Student: The target is a LOG family protein from the TACK group, possibly a single domain of it: MPGFSLWVVSVLHIGVAAHSSGSDAERAWRFVSALPGGVRVLLGGYWGVMRDVAEAARRRGLTVVFFLPVDPPAEVPDDELFVRVDTGLDLRGRSVALVRSSDALAVLGGEVGTVVEAFLAYSYGKPVAVLRGTGLSSDALERAFPRGFDGRGSAPVVYVDTPEELAARVVELAASRRGRR

The starting design is a 63-residue minibinder: DQEERKKAALEVYMEIKQNAKKRHRAANAAAGLDPDESEFGGLSRDDAEDMIMIGMLLPDFLQ

Predicted starting complex, target first:
Amino acid sequence: MPGFSLWVVSVLHIGVAAHSSGSDAERAWRFVSALPGGVRVLLGGYWGVMRDVAEAARRRGLTVVFFLPVDPPAEVPDDELFVRVDTGLDLRGRSVALVRSSDALAVLGGEVGTVVEAFLAYSYGKPVAVLRGTGLSSDALERAFPRGFDGRGSAPVVYVDTPEELAARVVELAASRRGRR
Amino acid sequence: DQEERKKAALEVYMEIKQNAKKRHRAANAAAGLDPDESEFGGLSRDDAEDMIMIGMLLPDFLQ
């Protein structure tokens, strides 16, 4: 078996939608530290809370894949764990690439662009896990959509109270989706 | 029921939009600009385009 094929299951890709401004290193660390080893974290850039997530992932030894837009120009530190994908797309096209490359999306909290990413993930059949109580506009998702974004059940949408639960649920949903090939 | 879900979704859509307008107004003030300066209905360009995308997706979700 060793020379035949050892790997029929690919590494889970966990997309993270986070606030594009400010900082929340504690929330980012609580989320990332609760992820299992060997998953890949997918981000839209190295700024705002996304930067905190990237640094937490680096501390955990997890690979981060950055889906970068053409504008604004974006820089990512030179690091063996940081994989840069220059998408050549505007912000929204970049978000489509991020979401479609993800096995599930974790919503760590954010504003309008974060809500767009949650809706895109759902539209492409990607499970969505949403952190409650952030104080940001993503908190409004549960008030409007307590049982999912539409009546067809295109993908699971779950709401959780802690960053640790967010990590556990998004990985569970990502693994479950992969098993549905 | 479906009418209640549609009403809640529209109320949340308007809340997100108003929060984005407040942030844009605050950003203008911090930059020394007229707080009401805007080419995009009181929103930043990026937020305005994102709100359009949300508005295009919501009808499909509300069916």

What is the site like?

Tutor: It has a hydrophobic middle, including target V112, V115, V116, F119 and F145, bordered by charged residues such as R92, E111 and R143. Binder helix 1 runs past target S137, R143 and A144, while helix 2 stretches from target R92 across F119 to F149. All the structures and binding outcomes here are computed, not measured. Each design is compared with the reference, meaning the best one so far.

Student: How do you rate D50->F + M51->R as a modification to the binder?

Tutor: Very harmful, the prediction says. In helix 2, binder D50 forms a salt bridge with target R92 and touches V112 and V116, while binder M51 rests against V112. The variant cannot be placed reliably on the target. Losing the charge pair or bringing arginine to a nonpolar spot could each be responsible.

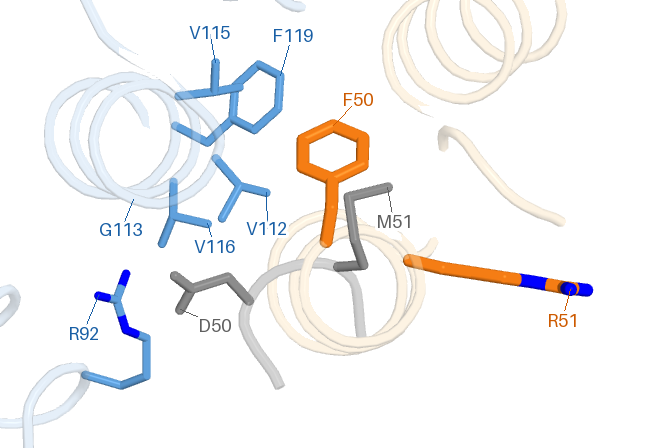
D50->F + M51->R with target R92, V112 and V116, showing old side chains in gray, new ones in orange and target residues in blue. Dashes in these pictures mark polar contacts in a single prediction; the text follows the consensus of the predictions, so the two can differ.

Student: I wonder how E15->R + I54->W + L58->Y affects recognition of the target.

Tutor: Predicted recognition suffers badly. Binder E15 pairs with target R143, and binder I54 and L58 between them cover target V115, V116, F119 and F145. No dependable complex emerges after the edits. Charge repulsion and crowding by the larger rings are both plausible causes.

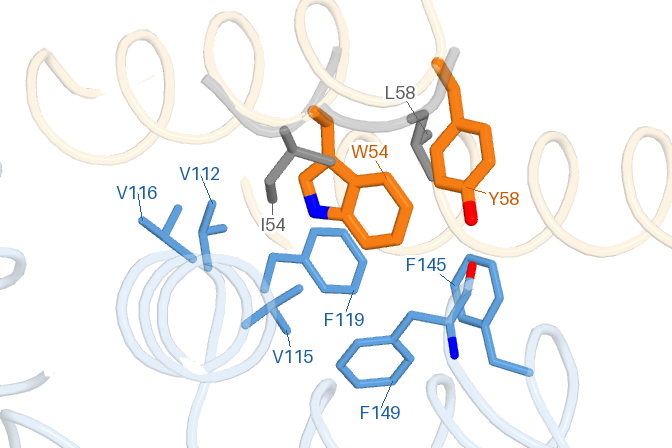
I54->W + L58->Y, laid onto the reference pose, with target V115, V116, F119 and F145.

Student: Does R23->H + I54->F improve complementarity at the interface?

Tutor: No, modelled binding worsens. Binder H23 still touches target E111 but lacks the arginine's salt bridge. Binder F54 keeps target V115 and F119 while losing V116. Although binder L57 gains target L120, binder L58 comes away from F119 and F145. The ring may disturb its neighbours, but the missing salt bridge could matter too.

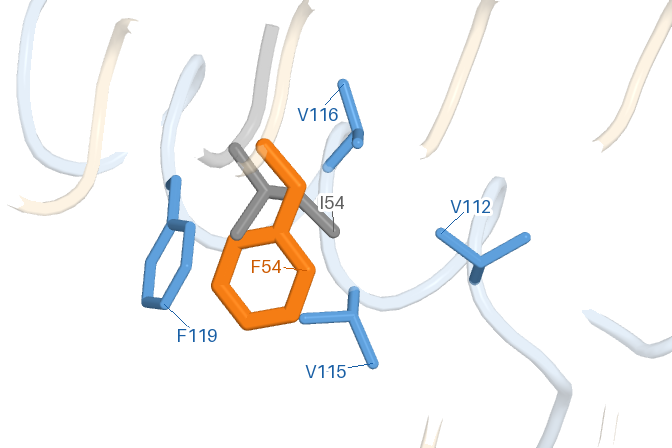
I54->F with target V112, V115, V116 and F119.

Student: What is the expected affinity change for E15->Q + F61->K?

Tutor: A large predicted decrease. Binder F61 nestles among target F119, Y122, F149 and D150, whereas K61 finds no lasting partner. Binder Q15 only grazes target R143, though binder E11 takes over the salt bridge. That compensation suggests the lost aromatic packing is the greater cost, but the edits are not separated.

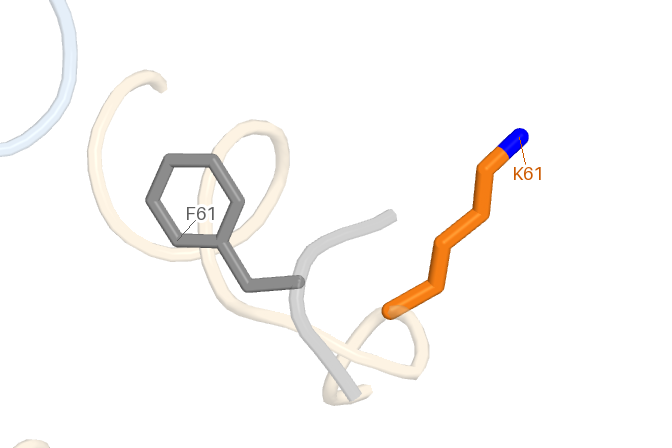
F61->K, with the old binder laid onto the new pose and no target residue near enough to draw.

Student: How would you rate I54->L?

Tutor: Neutral, most likely, for predicted binding. Leucine keeps target V115 and F119 but gives up V116. Binder L57 gains target L120, while binder D47 and D50 lose some packing and binder R5 loses its hydrogen bond to the target F149 backbone. A similarly sized aliphatic residue seems tolerated. The starting design remains the reference.

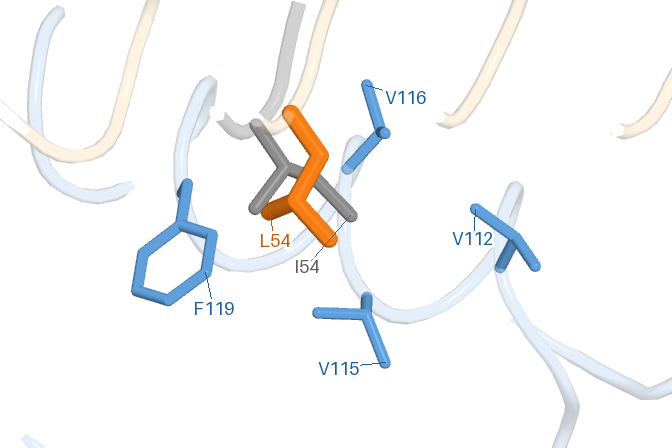
I54->L with target V112, V115, V116 and F119.

Student: Help me understand what A9->I + E15->D + E49->Q does to recognition.

Tutor: Recognition suffers in the prediction. Binder I9 touches target F145 as alanine does, and binder D15 preserves the salt bridge to target R143. Binder Q49 replaces a salt bridge to target R92 with a hydrogen bond. Elsewhere, binder F61 gains target F145, and binder N19 loses its hydrogen bond to target S137. Weaker polar contacts or extra bulk at position 9 might explain it.

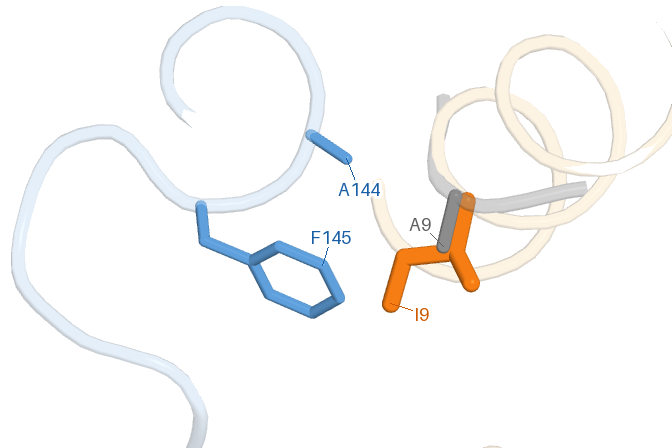
A9->I with target A144 and F145.

Student: Does R5->L + E49->D make the surfaces fit better?

Tutor: No, computed binding worsens. Binder D49 retains the salt bridge to target R92. Leucine cannot make binder R5's hydrogen bond to the target F149 backbone, and only skims D150 and G151. That bond also disappears with the neutral I54->L, so the more telling change may be binder L58 losing target F119 and F145.

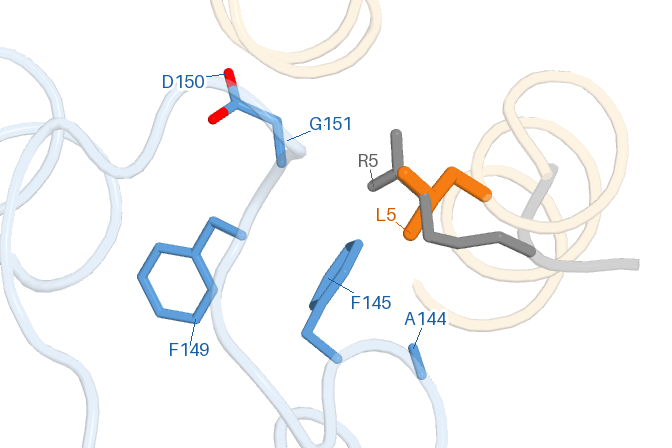
R5->L with target F149, D150 and G151.

Student: What should happen to affinity with A8->M + L58->R?

Tutor: A steep decrease is expected. Binder A8 sits against target A144, and binder L58 against target F119 and F145. The variant has no trustworthy bound arrangement, so I can only infer that methionine crowds a close approach, or that arginine's charge suits the hydrophobic patch poorly.

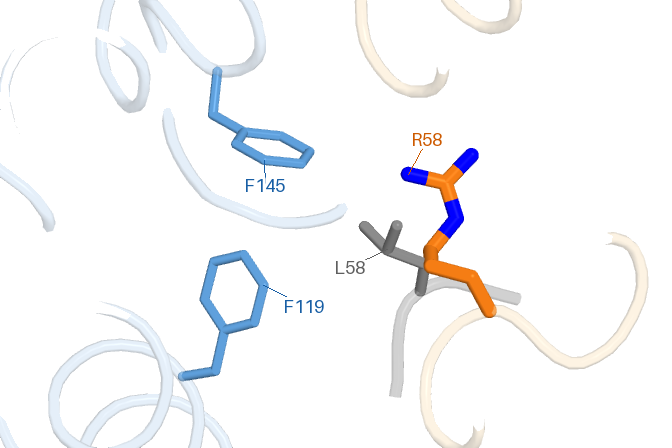
L58->R, laid onto the reference pose, with target F119 and F145.

Student: What is your rating of R45->K?

Tutor: Beneficial, according to the prediction, and this design becomes the reference. Neither arginine nor lysine at this helix 2 position makes a persistent contact with the target, and both are positively charged. The contacts do not explain the gain.

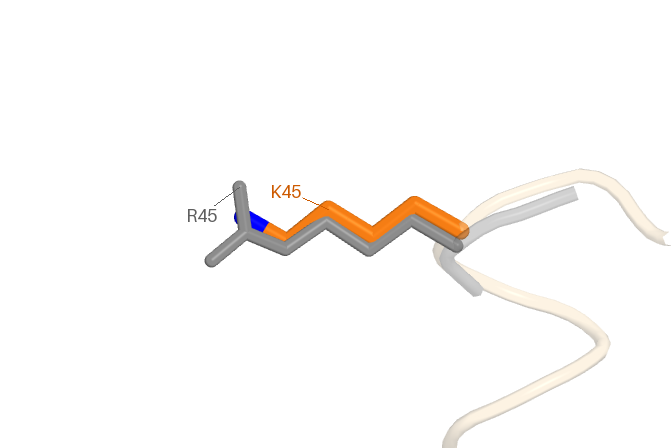
R45->K, with no target residue near enough to draw.

Student: I wonder how recognition responds to D50->E + L58->A + F61->D.

Tutor: It is predicted to suffer severely. The edits lengthen the binder acid that pairs with target R92, trim a side chain covering target F119 and F145, and replace the binder's ring beside target D150 with a negative charge. The model settles on no reliable complex. Lost hydrophobic packing and repulsion are reasonable suspects.

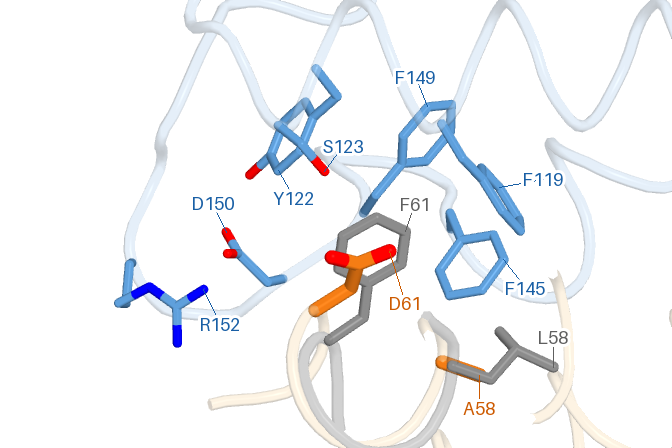
L58->A + F61->D, laid onto the reference pose, with target F119, Y122, F145, F149 and D150.

Student: Is complementarity better with N19->V?

Tutor: No, predicted binding worsens. Binder N19, in helix 1, hydrogen-bonds to target S137. Valine has no polar side-chain group and merely brushes target E111 and S137; binder F61 also loses contact with target D150. Since this edit stands alone, it suggests that the hydrogen bond is useful.

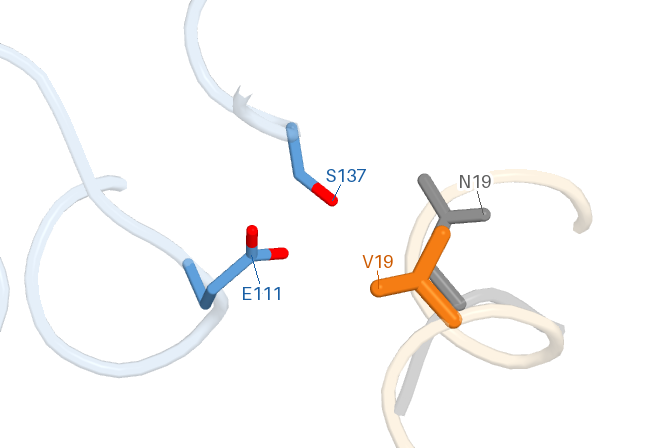
N19->V with target E111 and S137.

Student: What affinity change is expected from L57->M?

Tutor: None to speak of in the prediction, so the reference stays. Both leucine and methionine at this helix 2 position lie against target F119. One flexible hydrophobic side chain apparently substitutes for the other.

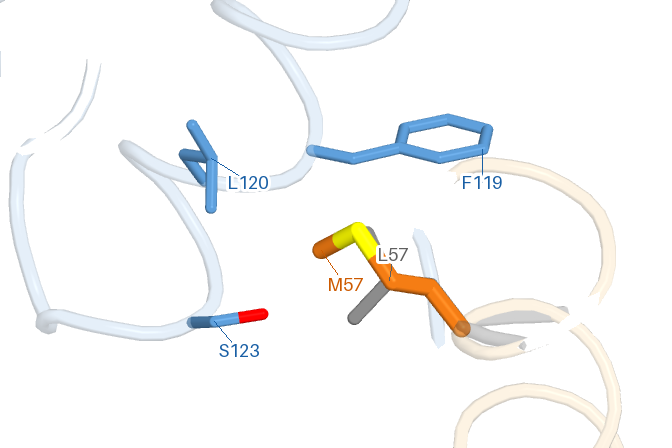
L57->M with target F119, L120 and S123.

Student: How does M53->L + L57->M + P59->Q rate?

Tutor: Most likely beneficial for computed binding, and all three edits join K45 in the reference. Binder L53 keeps target R92 but relinquishes V116 and L120, while binder M57 now reaches L120 as well as F119. Binder position 59 has no stable target contact before or after. Binder I54 gains target V112, binder D60 forms a salt bridge with target R152, and binder A9 eases off target F145. Removing proline may let helix 2 settle differently. L57->M alone is neutral, so the gain seems to need at least one of its companions.

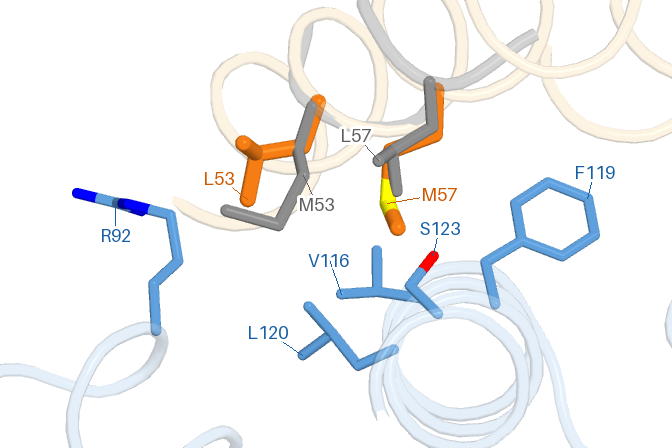
M53->L + L57->M with target R92, V116, F119 and L120.

Student: Can you explain the effect of V12->A + L58->I on recognition?

Tutor: Modelled recognition improves, and both edits enter the reference. Binder V12 presses against target A140 and A144, which alanine hardly reaches. Binder I58 keeps target F119 but loses F145. Binder I16 gains target S137, while binder A8 loses target A144 and binder D60 loses a backbone hydrogen bond to target R152. A smaller residue might let helix 1 reseat, but these changes are mostly losses and do not readily explain the result.

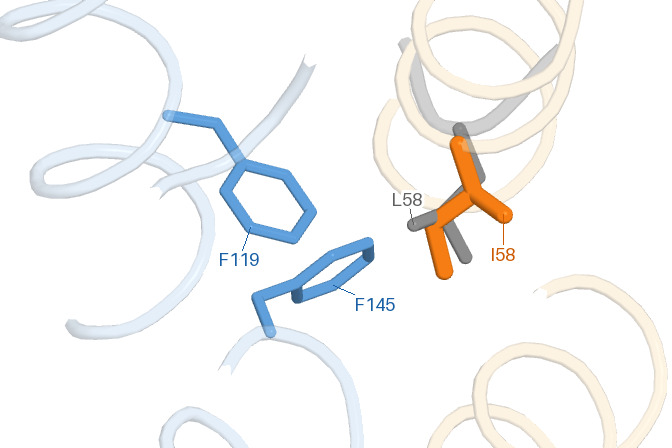
L58->I with target F119 and F145.

Student: Does I16->N improve the fit at the interface?

Tutor: No, predicted binding becomes far worse. Binder I16 reaches from helix 1 to target V112, V115 and S137. With asparagine, the binder has no convincing placement. The two residues are similar in size, so the likely problem is putting a polar amide against the target's valines.

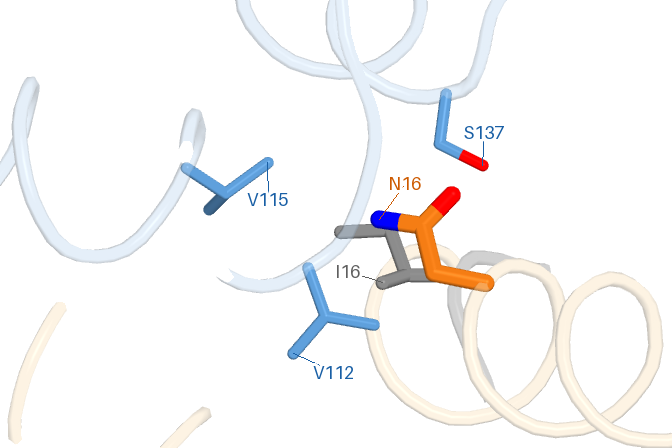
I16->N, laid onto the reference pose, with target V112, V115 and S137.

Student: What is the expected affinity change for A9->L?

Tutor: A large computed decrease. Binder A9 only lightly meets target A144 and F145, whereas leucine packs against both, and binder R5 gains a hydrogen bond to the target F149 backbone. Those added contacts do not account for the decline. Extra bulk may wedge helix 1 out of position, which would also fit the poorer design containing A9->I.

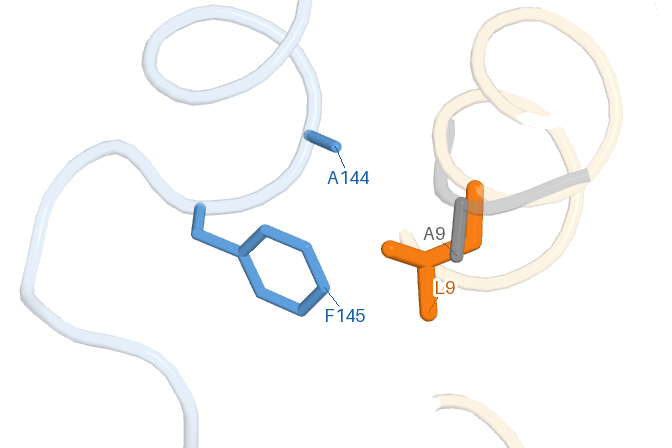
A9->L with target A144 and F145.

Student: Which design is best overall?

Tutor: The one carrying V12->A + R45->K + M53->L + L57->M + L58->I + P59->Q. Its predicted binding is far better than the starting design's, and its interface is modelled with confidence. Its sequence is: DQEERKKAALEAYMEIKQNAKKRHRAANAAAGLDPDESEFGGLSKDDAEDMILIGMMIQDFLQ

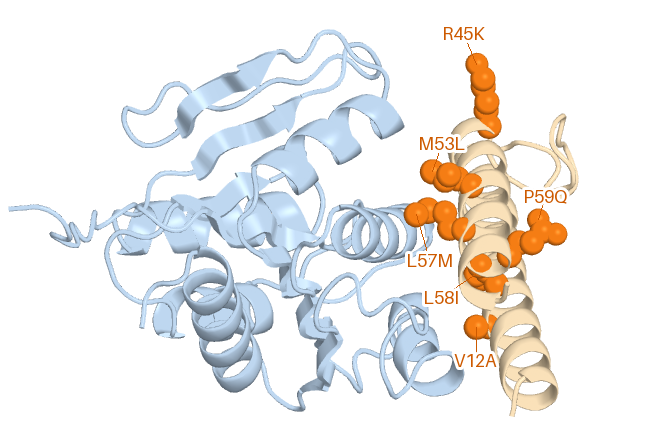
The whole final complex, with the target in pale blue, the binder in pale orange and side chains that differ from the start as orange spheres.

Student: What does this target want from a binder?

Tutor: The predictions favor moderately sized hydrophobic side chains across the middle of the site. Binder I16 and I54 cover the target's valines, with leucine tolerated at 54. Binder M57 and I58 meet target F119, and the ring of binder F61 sits among target F119, Y122, F145 and F149. On helix 1, alanine is preferred to leucine at 9, and alanine at 12 works alongside I58.

Around that core, they favor matched polar partners: binder N19 with target S137, binder D50 with target R92, binder E15 with target R143, binder R23 with target E111, and binder D60 with target R152. Of these, only N19 is supported by an edit made alone.

The clearest things to avoid, on these predictions, are a polar residue at binder position 16, added bulk at 9 and loss of the hydrogen-bonding group at 19. Combined edits also argue, less directly, against large rings at 50, 54 or 58, and against charges at 51, 58 or 61, where the target presents a largely hydrophobic surface.